A tyrosine on a helix, set among charged and polar neighbours, is the landmark of this site on a Streptomyces helix-turn-helix transcriptional regulator. The binder is a nanobody, numbered sequentially along its chain rather than by an antibody scheme. Every structure and every effect on binding described here comes from computation, and none has been measured.

Target sequence: MRNLRVRLPQQDDADPEREMSYDIAQQVFEERTALGLTQGELAERSGTKQPAISGIESAKKLPTLGLLLRIAAALDRRLVIRFEKIKDSE

Starting nanobody: EVKLVESGGGLVQPGGSLRLSCAASGSVSSLRVMGWYRQTPGKQRDLVADILFSGVTIYGDSVKGRFTISRDNTKNTVYLQMNSLKPEDTAVYYCYGREIFSERYWGQGTQVTVSS

Modelled complex:
Amino acid sequence: MRNLRVRLPQQDDADPEREMSYDIAQQVFEERTALGLTQGELAERSGTKQPAISGIESAKKLPTLGLLLRIAAALDRRLVIRFEKIKDSE
Amino acid sequence: EVKLVESGGGLVQPGGSLRLSCAASGSVSSLRVMGWYRQTPGKQRDLVADILFSGVTIYGDSVKGRFTISRDNTKNTVYLQMNSLKPEDTAVYYCYGREIFSERYWGQGTQVTVSS
């Protein structure tokens, strides 16, 4: 069973917000397509609009934590947030 | 162990074109993020282009409209088509890739020199 996960940026990331947005974008895309949902359908389930989902999946912006929680619920996943040790994270 | 191998660098005149390739081996699935950075002596590595497994592309400002990144997910390979090359594009170009939550894997780099 997969969780929707957010890893906080590590010190050695060139642009930590961009790298985080990539990870979120990839997970939302993969979970949504695995369920056969359009971006519009995911948006409806998440209480938002399709442009918000499109913006997340194209890595243009980070969602608020509240929106991310609703997206995770719409995907039937838990949202997991972890702080990992810099340079020793696996 | 993921290993990245770049190819396609070289010497080209201003206005010319080059196509870089980078193949990832040792991964059982496609890397979720692949891309290219470049570095000139004495400077930090700069983003050239990233491409996500979904096909989303992100470009550095100095290369937008001139460079095109693409990927073949079945071959775990990323490509960089570089057109309208300028002397300021001279750099070592590094391929990189990573999974979600993974450290970045880097290639050895390939030299691109744009000179008349």

The tyrosine is target Y22. In the starting model it is surrounded by binder V33 from CDR1 and D50, L52 and I58 from CDR2, with D50 also hydrogen bonding to it. The same target helix presents R18, E19, D23, Q26, Q27, F29 and E30, while CDR3 reaches across to a loop near the target's N-terminus. Each variant carries one mutation and is compared with the template, the best design so far.

S102I, in CDR3, reduces predicted binding sharply. The serine only grazes target R7, and with isoleucine the complex can no longer be modelled with confidence. A branched hydrophobic side chain may fit poorly beside this charged loop, but so light a contact does not explain so large a loss.

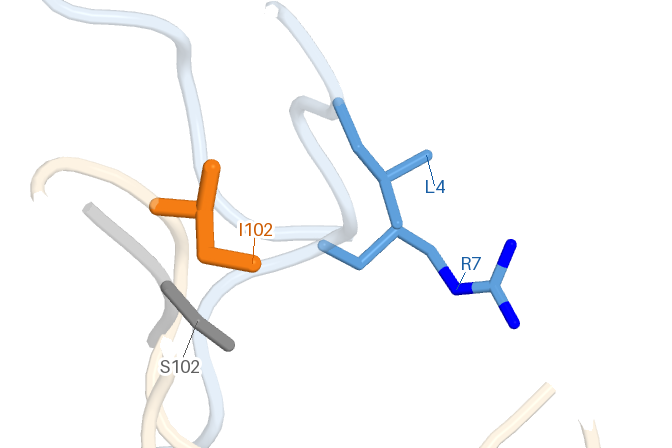
Binder mutation S102I near target L4 and R7, with the old side chain in gray, the new one in orange and target residues in blue. Only one of the repeated predictions is pictured each time, with dashes for its possible hydrogen bonds; the description keeps to bonds found in a majority of the models.

With V56R in CDR2, predicted binding is greatly reduced. The valine rests against target S58, on a separate helix from Y22, whereas the arginine variant has no reliable placement. A long, charged side chain is probably hard to accommodate where a compact one meets the target.

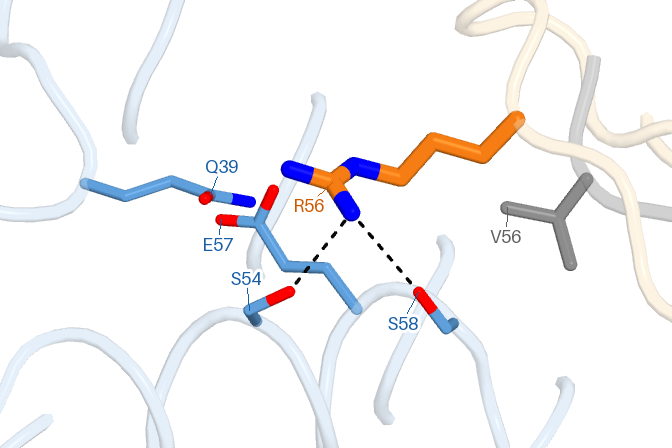
Binder mutation V56R with target Q39, S54, E57 and S58.

I100L, in CDR3, improves predicted binding. The isoleucine lies against target D23, Q26 and Q27, and the leucine keeps D23 and Q26 while letting go of Q27. The contacts alone do not account for the gain, though moving the branch point away from the backbone may let the side chain settle more comfortably against the helix. This variant becomes the template.

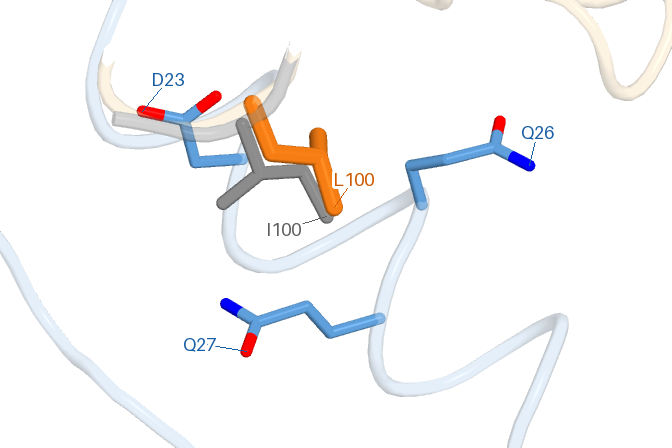
Binder mutation I100L with target D23, Q26 and Q27.

For R32N, in CDR1, predicted binding is much reduced. In the template, the arginine leans on target Q26 and forms a salt bridge with E30. Asparagine is shorter and neutral, so it cannot supply that charge pairing, which may be part of why no dependable complex emerges.

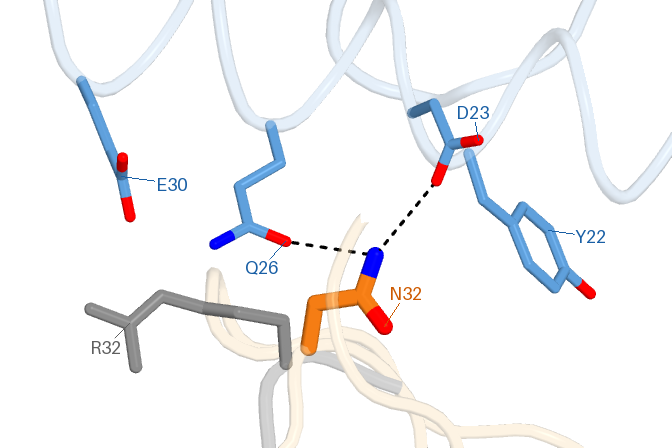
Binder mutation R32N with target Y22, D23, Q26 and E30.

R104Y, in CDR3, reduces predicted binding. The arginine's salt bridge with target E19 gives way to a hydrogen bond and packing from the tyrosine. The nanobody also shifts, bringing its F53 against target A25, Q26 and F29, while binder S54 loses its backbone hydrogen bond to Q26 and binder F101 leaves Q27. The added aromatic contact apparently does not repay the loss of a positive charge beside the glutamate.

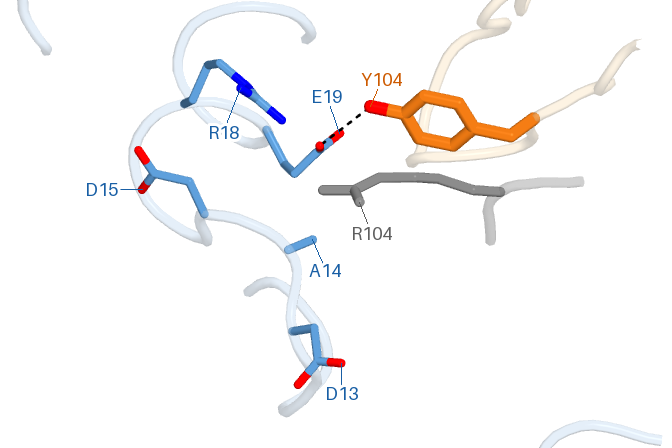
Binder mutation R104Y with target D13, A14, D15, R18 and E19.

Predicted binding is reduced by R32G. Glycine gives up the salt bridge with target E30 and hardly reaches Q26. The binder moves, so that its L52 meets target S58 and its F53 meets A25 and Q26, but its D50 loses a salt bridge with target R18 and its S54 loses the backbone hydrogen bond to Q26. Both replacements of R32 suggest that the pairing with E30 helps hold the nanobody in place, although the contacts leave open why asparagine fares worse than glycine.

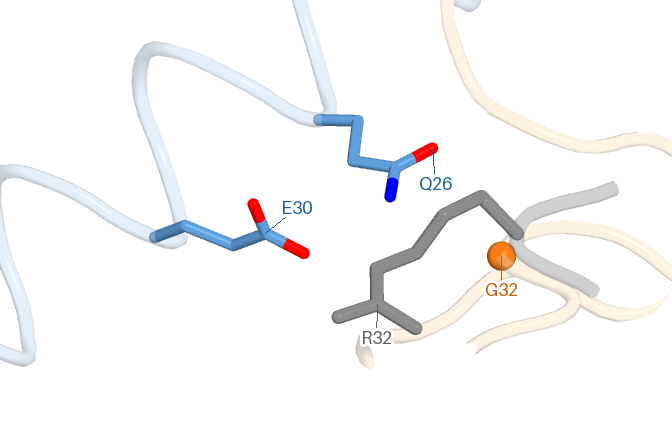
Binder mutation R32G with target Q26 and E30.

L52D, in CDR2, leaves predicted binding strongly reduced. The leucine sits against target Y22, and the aspartate variant cannot be docked convincingly. A carboxylate is costly to strip of water and is likely a poor substitute for a hydrophobic surface beside the aromatic ring.

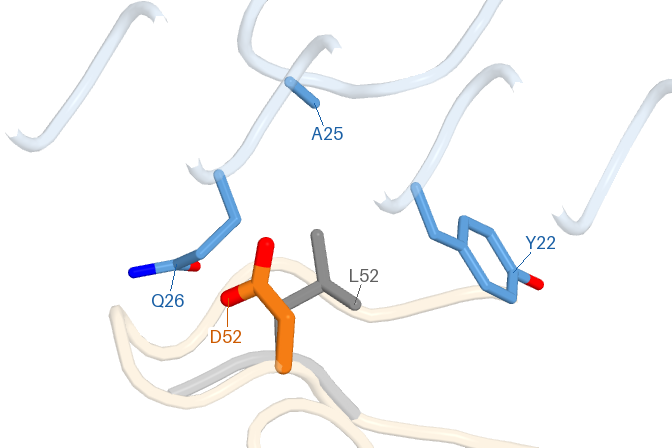
Binder mutation L52D, laid onto the template's pose, with target Y22, A25 and Q26.

With F101D in CDR3, predicted binding is greatly improved. The phenylalanine lies against target R5, R7 and Q27, with a backbone hydrogen bond to R7. The aspartate stays against R7, forms salt bridges with R5 and R82, and hydrogen bonds to the backbone of L8, while its own backbone bonds to target D23. This arginine-rich patch seems to suit a carboxylate much better than a ring, which cannot offset its charge.

The surroundings adjust too. Binder R98 now touches target R7, and binder R104 bonds to the backbone of target D12, though it also comes near the like charge of R7. Binder L47 and D50 lose their contacts with target R18. The template now carries both I100L and F101D.

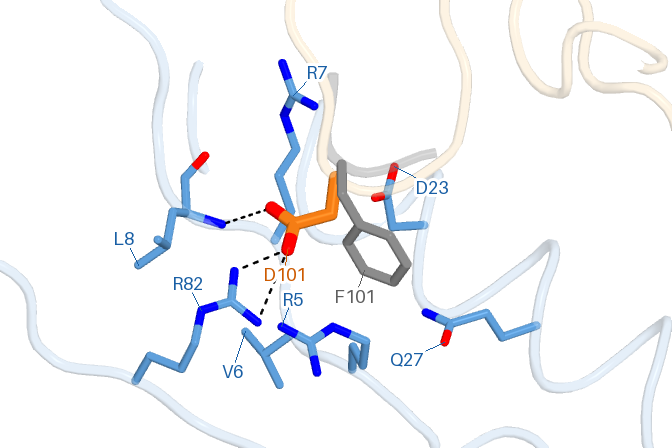
Binder mutation F101D with target R5, V6, R7, L8, D23, Q27 and R82.

R98N, in CDR3, sharply reduces predicted binding. The arginine forms salt bridges with target E19 and D23 and hydrogen bonds to the backbone of E19, and with asparagine the placement of the nanobody becomes uncertain. Pairing with these acids, which lie a helical turn apart, appears to outweigh any repulsion between the arginine and nearby target R7.

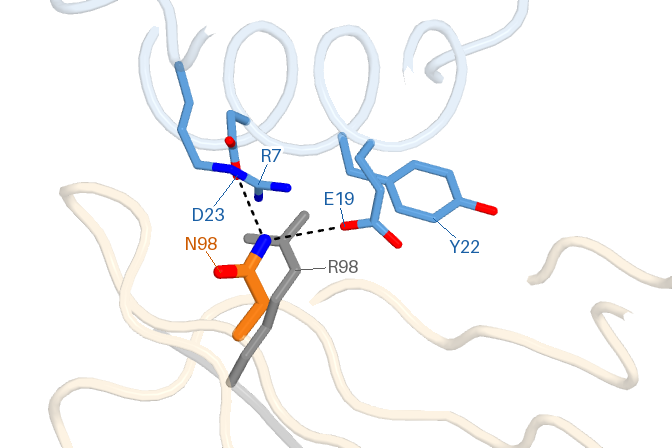
Binder mutation R98N with target R7, E19, Y22 and D23.

After F53W in CDR2, predicted binding is essentially unchanged. The phenylalanine only brushes target Q26, and the tryptophan brushes Q26 and E30 just as lightly. The position seems peripheral enough to accept a larger ring without profiting from it, so the template keeps F53.

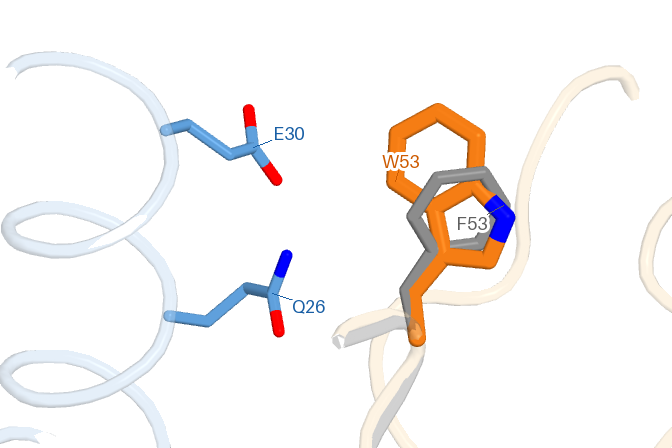
Binder mutation F53W with target Q26 and E30.

Predicted binding is heavily reduced with S54I, also in CDR2. The serine hydrogen bonds to target Q26 through both side chain and backbone, and rests on F29. Isoleucine touches Q26 and F29 but makes neither bond. Binder R32 and F53 gain backbone hydrogen bonds to Q26 and binder L52 moves against it, while binder R32, R98 and L100 lose packing with target E30, R7 and Q26, respectively. The small hydroxyl-bearing residue probably offers a polar fit that extra hydrophobic bulk cannot replace.

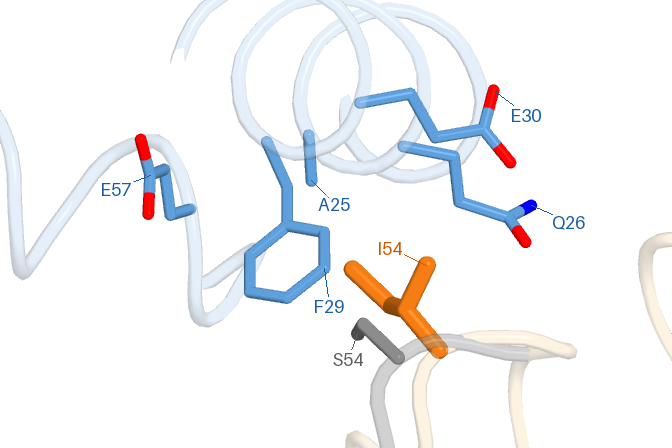
Binder mutation S54I with target A25, Q26, F29, E30 and E57.

V56H greatly reduces predicted binding. In place of the valine's contact with target S58, histidine yields no trustworthy model of the complex. Arginine and histidine are both larger and more polar than valine, so either crowding or lost hydrophobic character could be responsible.

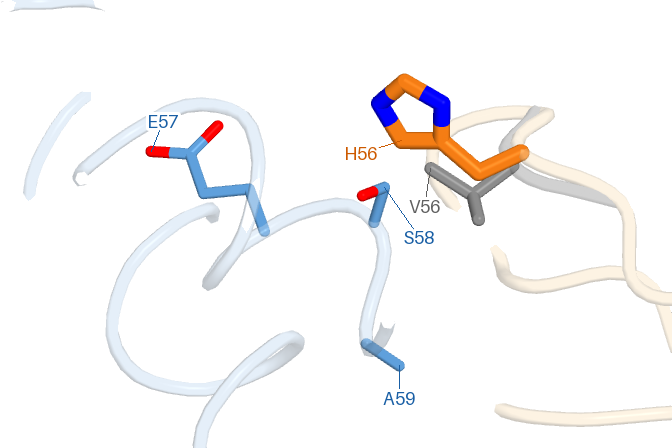
Binder mutation V56H with target E57, S58 and A59.

For L52F, predicted binding is severely reduced. Phenylalanine preserves the hydrophobicity of the leucine that meets target Y22, yet the variant finds no credible binding position. Taken with L52D, this suggests that the spot needs the right shape as well as a nonpolar surface, and that a rigid ring fits it badly.

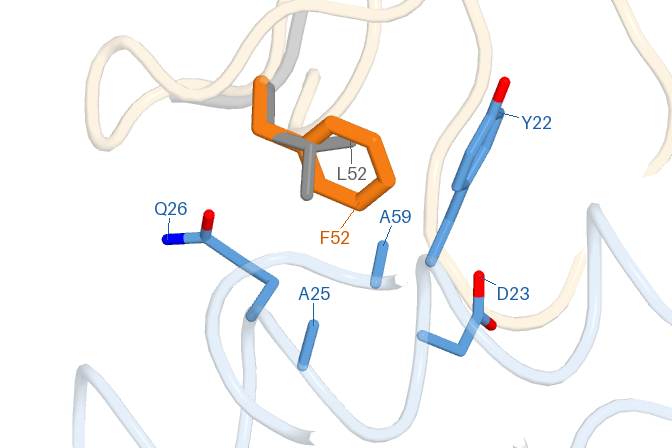
Binder mutation L52F, laid onto the template's pose, with target Y22, D23, A25, Q26 and A59.

D101G reduces predicted binding. Glycine retains the backbone hydrogen bond to target D23 but loses the salt bridges with R5 and R82 and the contacts with R7 and L8. Binder L47 and D50 return to target R18, and framework residue W106 loses a hydrogen bond to target D12. The result implies that the aspartate contributes through its own side chain, beyond simply removing the phenylalanine's bulk.

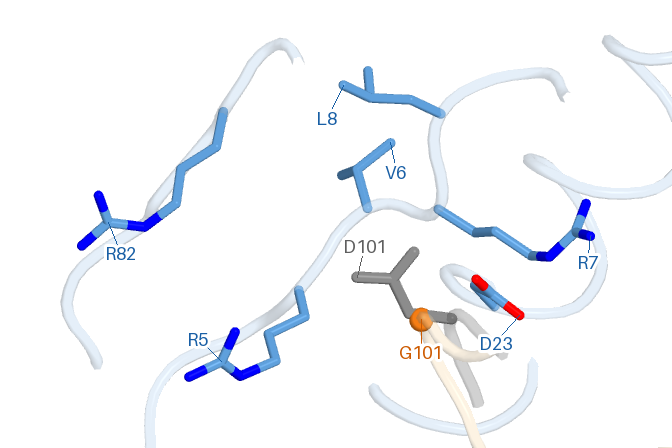
Binder mutation D101G with target R5, V6, R7, L8, D23 and R82.

With D101L, predicted binding is also reduced. Leucine fits against target R5, R7 and D23 and keeps the backbone bond to D23, but it cannot reproduce the aspartate's salt bridges or its bond to L8. Binder L47 regains target R18, while binder R104 loses a salt bridge with target D12. Aspartate outperforms phenylalanine, glycine and leucine here, which points to charge and hydrogen bonding as more valuable than filling the space.

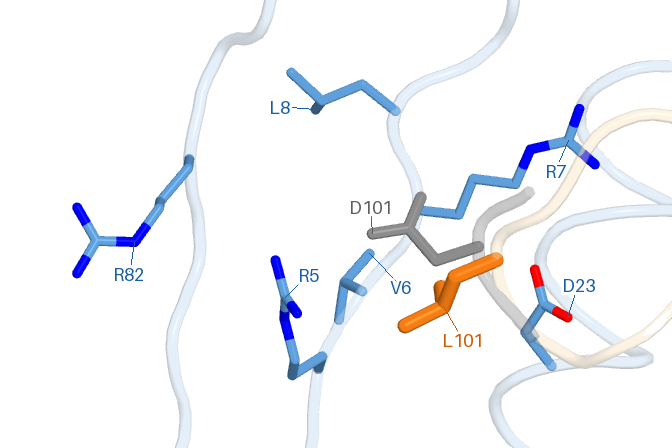
Binder mutation D101L with target R5, V6, R7, L8, D23 and R82.

R98W leaves predicted binding drastically reduced. Tryptophan is large but uncharged, so it cannot replace the arginine's salt bridges with target E19 and D23, and the modelled complex is unreliable. Since a small amide and a big ring both fare badly, the missing positive charge is a plausible common cause.

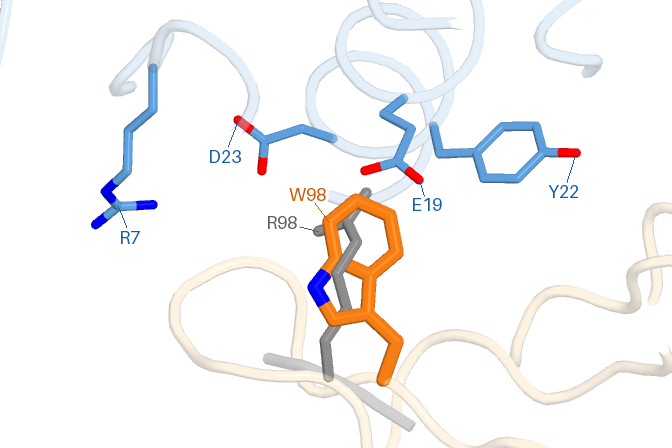
Binder mutation R98W with target R7, E19, Y22 and D23.

The best design overall is the starting nanobody with I100L and F101D. Its interface is modelled with confidence, and its predicted binding is greatly improved over the start.

Final nanobody: EVKLVESGGGLVQPGGSLRLSCAASGSVSSLRVMGWYRQTPGKQRDLVADILFSGVTIYGDSVKGRFTISRDNTKNTVYLQMNSLKPEDTAVYYCYGRELDSERYWGQGTQVTVSS

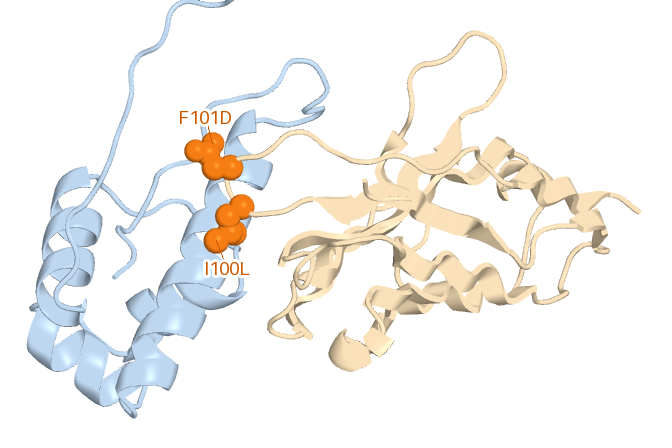
The whole final complex, with the target in pale blue, the binder in pale orange and the side chains that differ from the start as orange spheres.

Against this target, the predictions favor a binder that matches charges patch by patch around a snug contact with Y22. On the binder, they favor aspartate at 101 for target R5 and R82, and arginines at 98 for E19 and D23, at 32 for E30, and at 104 for D12, D13 and E19. They also favor modest aliphatic side chains: leucine at 52 against target Y22, valine at 56 against S58, and leucine over isoleucine at 100 against D23 and Q26. Serine is preferred to isoleucine at binder position 54, where it bonds to target Q26, and at 102, where its backbone bonds to R7 in the final model. Binder position 53 accepts either aromatic residue tried. The changes the predictions disfavor are neutralizing those charged positions, putting an acid or a ring at 52, and introducing larger polar residues at 56.